# Fitting a minibinder to an archaeal MarR-type protein

The surface we are covering is mostly helical: a strip of leucine, isoleucine and phenylalanine side chains, bordered by polar and often acidic residues. It belongs to our target, an HTH marR-type domain-containing protein from Archaea.

The target sequence: MGESLQEFFVNVKSAKILVNLSNPSTDNYASEISSNVGCTYSHTVRILHKFDDRGLVETNKEGRKKMIELTEDGRDIAQDLGDLIHSLQQAEN

Our starting minibinder, 74 residues long: MSEESAERVLRSLAKFVRRARRRARRRGEGSEKGSKILSFVLEIAESVAKRIASKSGGASSLIREVERLIREAA

This is the structural model for those sequences.
Amino acid sequence: MGESLQEFFVNVKSAKILVNLSNPSTDNYASEISSNVGCTYSHTVRILHKFDDRGLVETNKEGRKKMIELTEDGRDIAQDLGDLIHSLQQAEN
Amino acid sequence: MSEESAERVLRSLAKFVRRARRRARRRGEGSEKGSKILSFVLEIAESVAKRIASKSGGASSLIREVERLIREAA
């Protein structure tokens, strides 16, 4: 009875996390990502694990923090997903 | 959500899927990395299409076209 795939990907925050990682001026730690998109830390980590499983991100441990970086494929998808999100925002306006 | 807005999102969704399929094909048949990435895109596309279908009251030809595109890419 966990989160369904539909809820995971229809959730704007999941899409925002991926797009946020493509911004070179943002911090790439899970705690900063969760703060930027307004999501709980545990929910953010769960989403990032899904991205990692799909080859969209890599996680690197830096001391006690996890650094998150987009792969080349992750960057491609984040750009396409940004276009889709923009279309959704236009649909609401 | 208006019908015009739903159609715009569905067209963007179709483009999203077509681009992902093109990228997977360039990596070659049998590429596990390409397959995982395409699967991720198809999961997003299906959930978005399903949500639009429930909000628009169901069947339009564009929703069916997007669902066919997802099935053929899988």

Every structure and binding outcome here is computed, and none is measured.

## The two contact helices

The binder meets the target with two helices, and our first variant edits both. It has glutamate in place of Arg8, threonine in place of Val41 and aspartate in place of Ser47. On the first helix, Arg8 grazes the target's Ser87. On the second, Val41 rests on target Ile77, and Ser47 has no lasting partner.

All told, this variant is predicted to bind about as before, so we keep the starting design. Thr41 still reaches target Ile77, Asp47 skims target Phe9 and Asn11, and Glu8 holds nothing. Threonine resembles valine in shape, which may explain its tolerance.

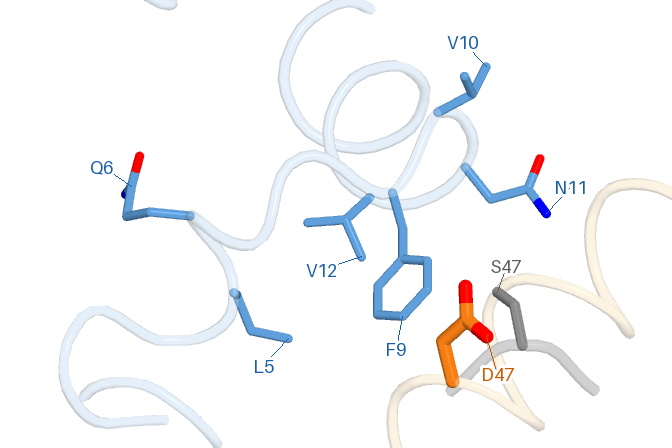
Aspartate (orange) in place of Ser47 (gray), with target residues including Phe9 and Asn11 in blue. Dashes in these pictures mark polar contacts in a single prediction; a bond that most other predictions lack is treated as absent in the text.

Next come asparagine in place of Lys36, which brushes target Asp53 and Arg54, and leucine in place of Ile44, which lies against target Phe9. With the running best as the baseline, the pair lowers predicted affinity and is dropped. Asn36 meets target Arg54, Leu44 meets target Asn11, and the binder's Phe40 leaves target Ile77. Poorer hydrophobic packing may be responsible, though we cannot separate the edits.

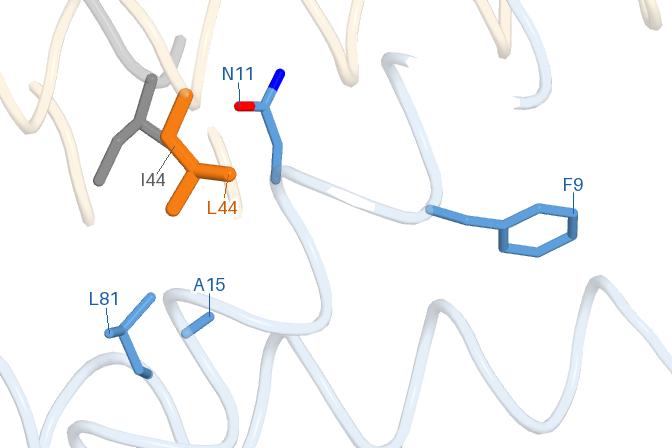
Leucine in place of Ile44, with target Phe9, Asn11, Ala15 and Leu81.

Now take alanine in place of Arg51, a second-helix residue without a stable partner. This likely makes the binder neither tighter nor looser, and the running best stands. Alanine only skims target Leu5, so there seems little to lose or gain in this pose.

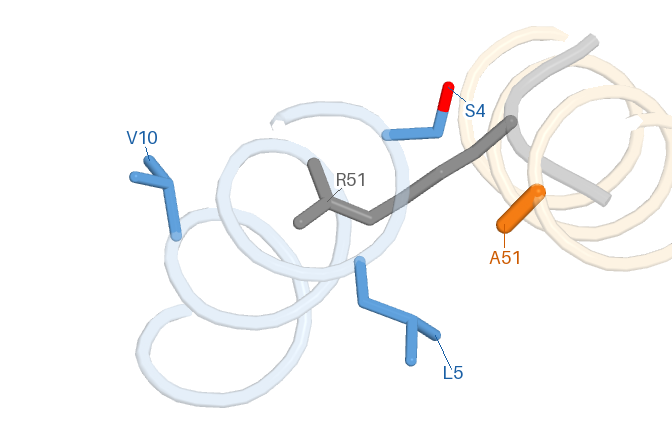
Alanine in place of Arg51, with target Ser4, Leu5 and Val10.

## The hydrophobic strip and its borders

Here we put methionine in place of Phe16, glutamate in place of Lys33 and asparagine in place of Phe40. Phe16 covers target Asp80, Leu81 and Leu84, and Lys33 just reaches target Asp73. Phe40 sits among target Phe51, Arg54, Leu56 and Ile77.

This variant is predicted to bind far more weakly, and we discard it. It cannot be placed reliably on the target, so we have no new contacts to read. Losing both rings could strip away hydrophobic packing, and glutamate could repel target Asp73, but no single edit can be blamed.

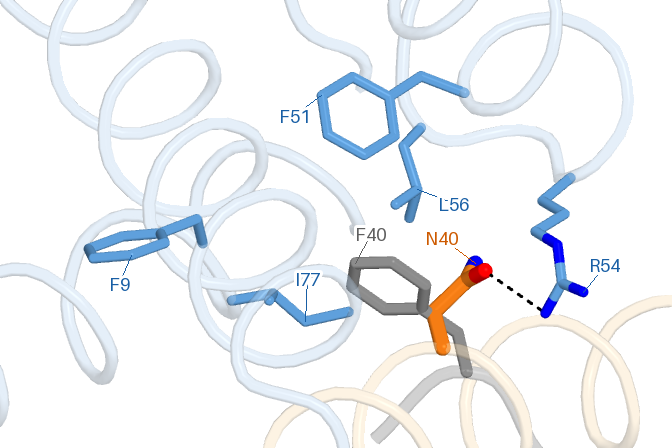
Asparagine in place of Phe40, with target Phe51, Arg54, Leu56 and Ile77.

Consider arginine in place of Lys33, near target Asp73, together with leucine in place of the unpartnered Ser47. Against the running best, these edits raise predicted affinity, and both go forward.

Arg33 forms a salt bridge with target Asp73 and a hydrogen bond to the backbone of target Gly55. Leu47 lies against target Glu7, Phe8 and Asn11. Elsewhere, binder Lys36 gains a backbone hydrogen bond with target Arg54, while binder Ser12 loses its bond to target Ser87. Arginine's broad charged tip can link neighbouring partners, which plausibly helps, although either edit could contribute.

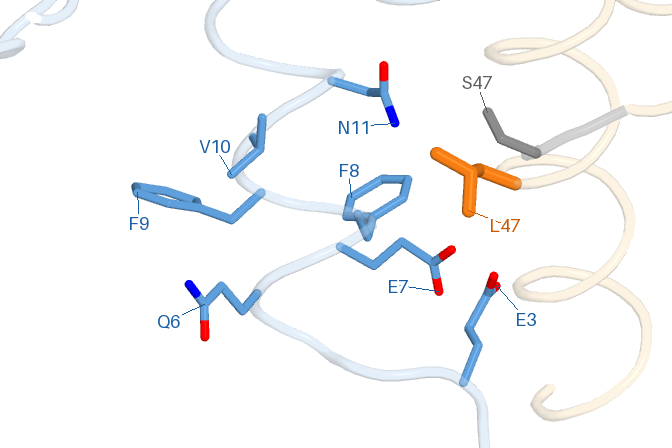
Leucine in place of Ser47, with target Glu7, Phe8 and Asn11.

What about lysine in place of Phe16, the ring over target Asp80, Leu81 and Leu84? In the prediction, this makes a much looser binder, so phenylalanine stays. Lysine pairs with target Asp80 and hydrogen-bonds to target Gln79 and the Asp76 backbone. The pose shifts, and first-helix contacts with target Leu88 and Ala91 are lost. Apparently the new polar bonds cannot make up for disturbing the hydrophobic fit.

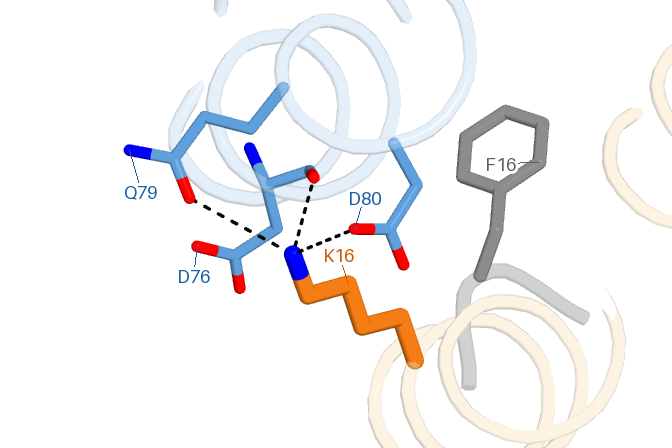
Lysine in place of Phe16, with the old binder laid onto the new pose beside target Asp76, Gln79 and Asp80.

We next try leucine in place of that same Phe16, plus asparagine in place of Ser12, which lightly touches target Asp83, Leu84 and Ser87. Overall, modelled binding is about the same, and neither edit is kept. Leu16 holds target Asp80 and Leu81 but loses Leu84. Asn12 picks up that leucine and hydrogen-bonds to target Ser87 and the Asp83 backbone. Gains and losses may cancel.

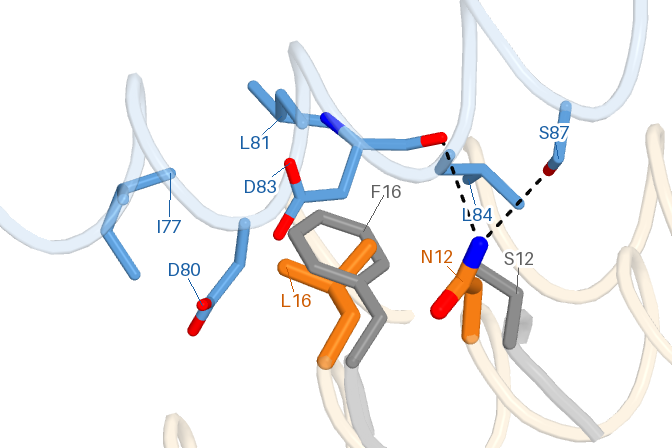
Leucine in place of Phe16 and asparagine in place of Ser12, with target Asp80, Leu81, Asp83, Leu84 and Ser87.

Now asparagine in place of Ser12 comes with tyrosine in place of Phe40 and valine in place of Ile44. In the running best, Ser12 makes those same light contacts, Phe40 fills a pocket of target Leu18, Phe51, Arg54, Leu56 and Ile77, and Ile44 touches target Leu81.

From that baseline, the combination raises computed affinity and becomes the running best. Asn12 meets target Leu84 and bonds to Ser87, Tyr40 retains target Phe51, Arg54 and Leu56, and Val44 only grazes target Leu81 and Leu84. Asparagine's longer reach may help, but the credit belongs to the set.

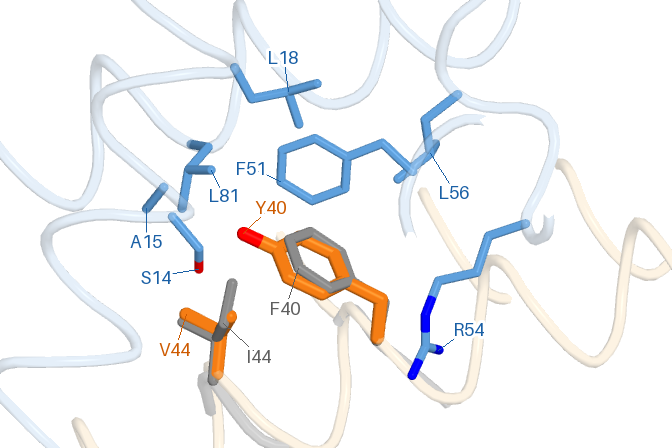
Tyrosine in place of Phe40 and valine in place of Ile44, with target Leu18, Phe51, Arg54, Leu56 and Leu81.

## Along the first helix

We put glutamate in place of Arg23, which forms salt bridges with target Asp76 and Asp80. The binder is likely neither tighter nor looser, and arginine stays. Those bridges vanish, and Glu23 sits near the like charge of target Asp73. Binder Lys15 now pairs with target Asp80, which may compensate. Exposed salt bridges also often contribute little, because water competes for the charges.

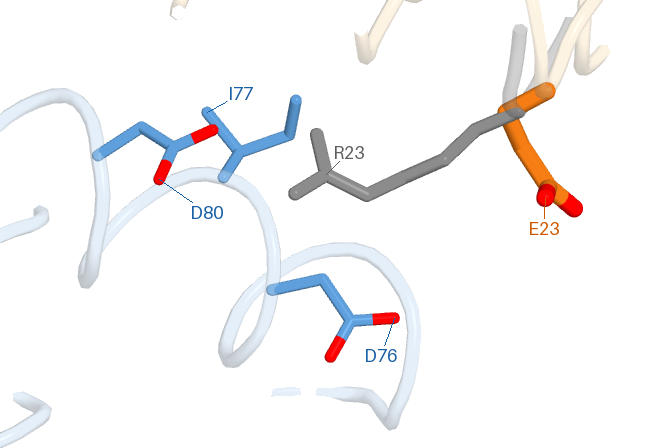
Glutamate in place of Arg23, with target Asp76, Ile77 and Asp80.

Next we have valine in place of Leu13, which rests on target Leu84, and glutamate in place of Lys55, which brushes target Glu92 from the second helix. All told, predicted binding is essentially unchanged, and we keep neither. Val13 still meets target Leu84, while Glu55 merely skims target Glu3. A smaller hydrophobic side chain seems adequate at position 13.

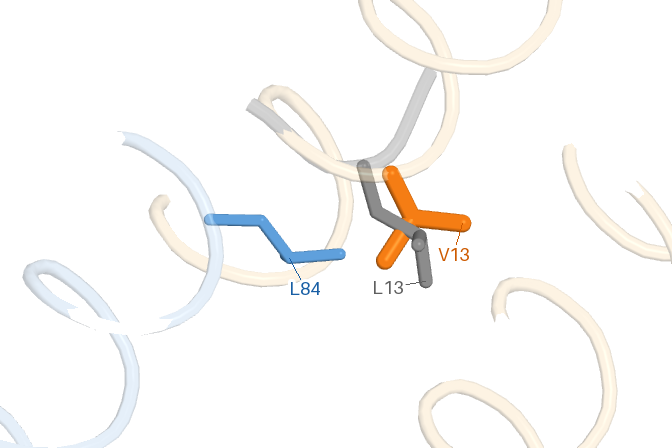
Valine in place of Leu13, with target Leu84.

## The pocket and the central leucines

Take valine in place of Tyr40, whose ring lies against target Phe51, Arg54 and Leu56. Relative to the running best, this lowers expected affinity, so tyrosine remains. Valine reaches only target Arg54, and binder Lys36 loses its backbone bond to that residue. Valine is probably too short to fill the pocket.

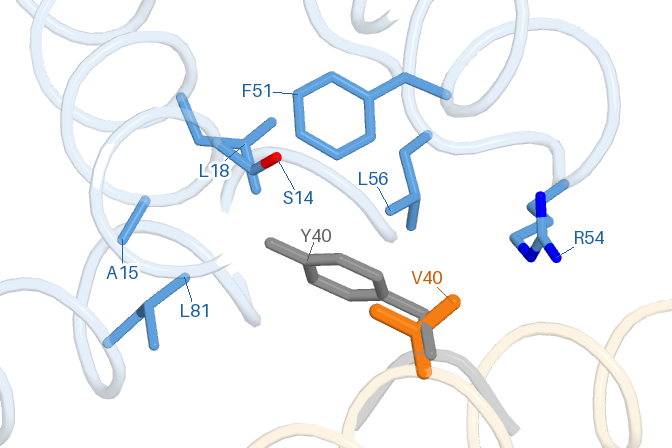
Valine in place of Tyr40, with target Phe51, Arg54 and Leu56.

We return to leucine in place of Phe16, this time alone. The ring currently touches target Ile77, Asp80, Leu81 and Leu84. The edit likely makes a tighter binder, and it goes forward.

Leu16 contacts just target Asp80 and Leu81, but binder Tyr40 gains hydrogen bonds to target Ser14 and the Ala15 backbone. Perhaps the smaller residue lets tyrosine settle, an option missing when we tried leucine alongside Phe40. That is tentative, since the same bonds appear in the Val13 and Glu55 variant without a predicted gain.

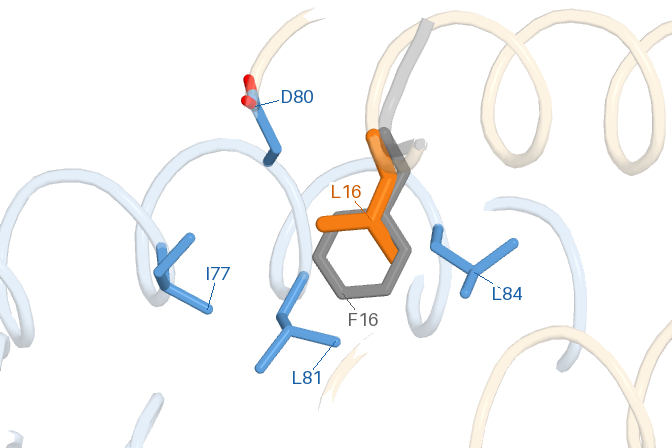
Leucine in place of Phe16, with target Ile77, Asp80, Leu81 and Leu84.

Now try phenylalanine in place of Tyr40, which makes those hydrogen bonds and touches target Leu18, Phe51, Arg54 and Leu56. This variant is predicted to bind far more weakly, and we set it aside. The ring keeps target Phe51, Arg54 and Leu56, but loses Leu18 and the bonds. Only a hydroxyl has been removed, which suggests that it anchors the ring in this design.

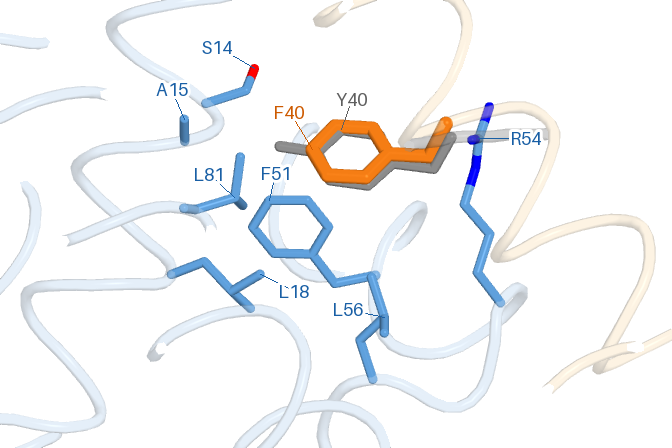
Phenylalanine in place of Tyr40, with target Ser14, Ala15, Leu18 and Phe51.

## Around the rim

Here we have lysine in place of Ala20, which grazes target Ile77, and proline in place of Lys55, which grazes target Glu92. Compared with the running best, the pair sharply lowers predicted affinity and is dropped. No trustworthy pose emerges. Lysine may crowd a tight spot, and proline may disrupt the second helix, but we cannot tell which matters.

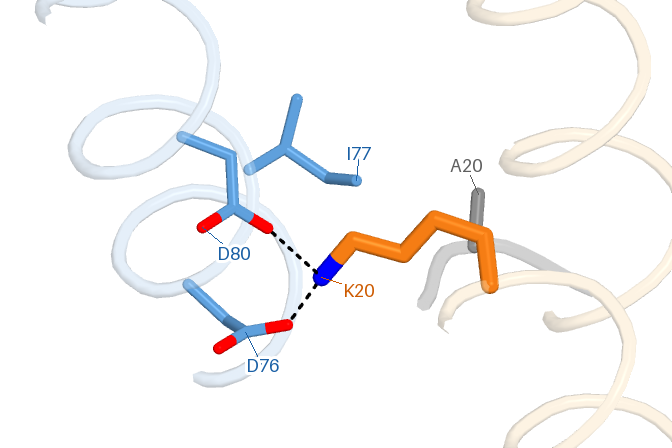
Lysine in place of Ala20, with target Asp76, Ile77 and Asp80.

In the loop that begins the binder, we put tryptophan in place of Met1, which touches target Ala91. This likely gives a looser binder, so methionine stays. Tryptophan spreads over target Leu88, Ala91 and Glu92 and bonds to the Ala91 backbone. Meanwhile, binder Arg8 leaves target Ser87, and binder Leu47 leaves target Phe8. The added bulk may cost fit elsewhere.

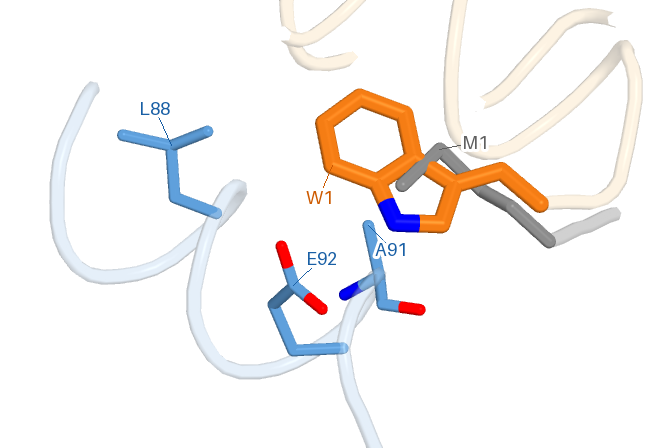
Tryptophan in place of Met1, with target Leu88, Ala91 and Glu92.

Next is serine in place of Leu47, which lies against target Glu7, Phe8 and Asn11. All told, this variant is predicted to bind more strongly, and we carry it forward. Serine keeps target Glu7 and Phe8 and hydrogen-bonds to Asn11, which binder Glu43 and Val44 now engage too.

A small polar residue seems to let the helix nestle around that asparagine. Since this restores the starting residue, the earlier paired gain may owe more to Arg33, though the surrounding design has changed.

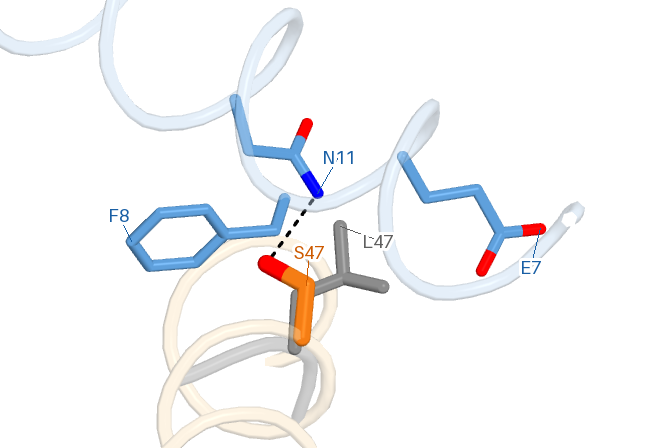
Serine in place of Leu47, with target Glu7, Phe8 and Asn11.

Consider valine in place of Lys36 and isoleucine in place of Arg51. Lys36 leans on target Arg54 and shares a backbone hydrogen bond with it. Arg51 by now touches target Leu5 and Phe8 and forms a salt bridge with Glu92.

With the running best as the baseline, these edits greatly lower predicted affinity, and neither is kept. Val36 touches target Arg54 without the bond, Ile51 meets target Phe8 and Phe9 without the bridge, and binder Glu43 and Val44 release target Asn11. Short, branched side chains may unsettle this polar network, though their separate effects are unknown.

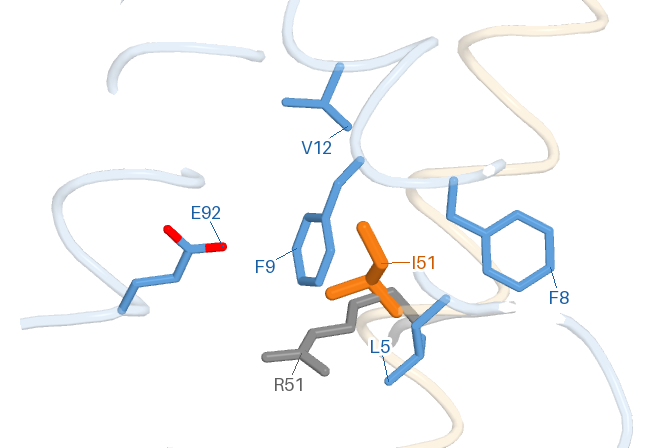
Isoleucine in place of Arg51, with target Leu5, Phe8, Phe9 and Glu92.

## The whole interface

The overall best design carries Asn12, Leu16, Arg33, Tyr40 and Val44. Its interface is modelled with confidence, and it is predicted to bind far better than the start.

Its sequence: MSEESAERVLRNLAKLVRRARRRARRRGEGSERGSKILSYVLEVAESVAKRIASKSGGASSLIREVERLIREAA

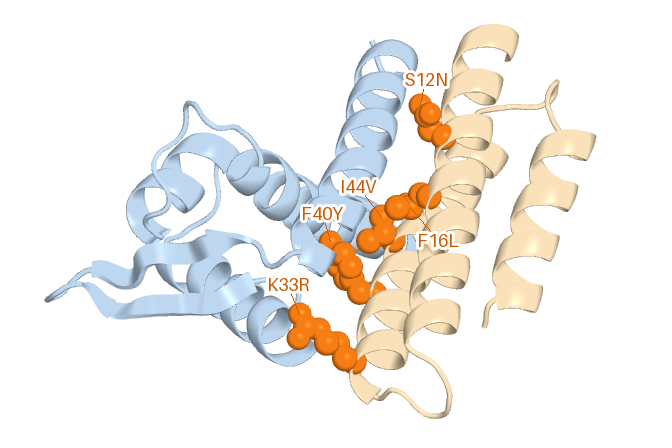
The whole final complex, with the target pale blue, the binder pale orange and side chains that differ from the start as orange spheres.

So what does this target want? The predictions most clearly favor tyrosine at binder position 40, with its ring against target Phe51 and Leu56 and its hydroxyl reaching Ser14 and Ala15. At position 16 they favor a hydrophobic residue over target Leu81, preferably leucine in the Tyr40 design. At 47 they favor a small hydrogen-bonding serine beside target Asn11.

Binder Asn12 facing target Ser87, Arg33 facing target Asp73 and Gly55, and the long basic residues at 36 and 51 are supported only by combined edits. Positions 13 and 23 appear more forgiving. The predictions argue against lysine at 16, losing the ring or hydroxyl at 40, tryptophan at 1, and lysine at 20 together with proline at 55.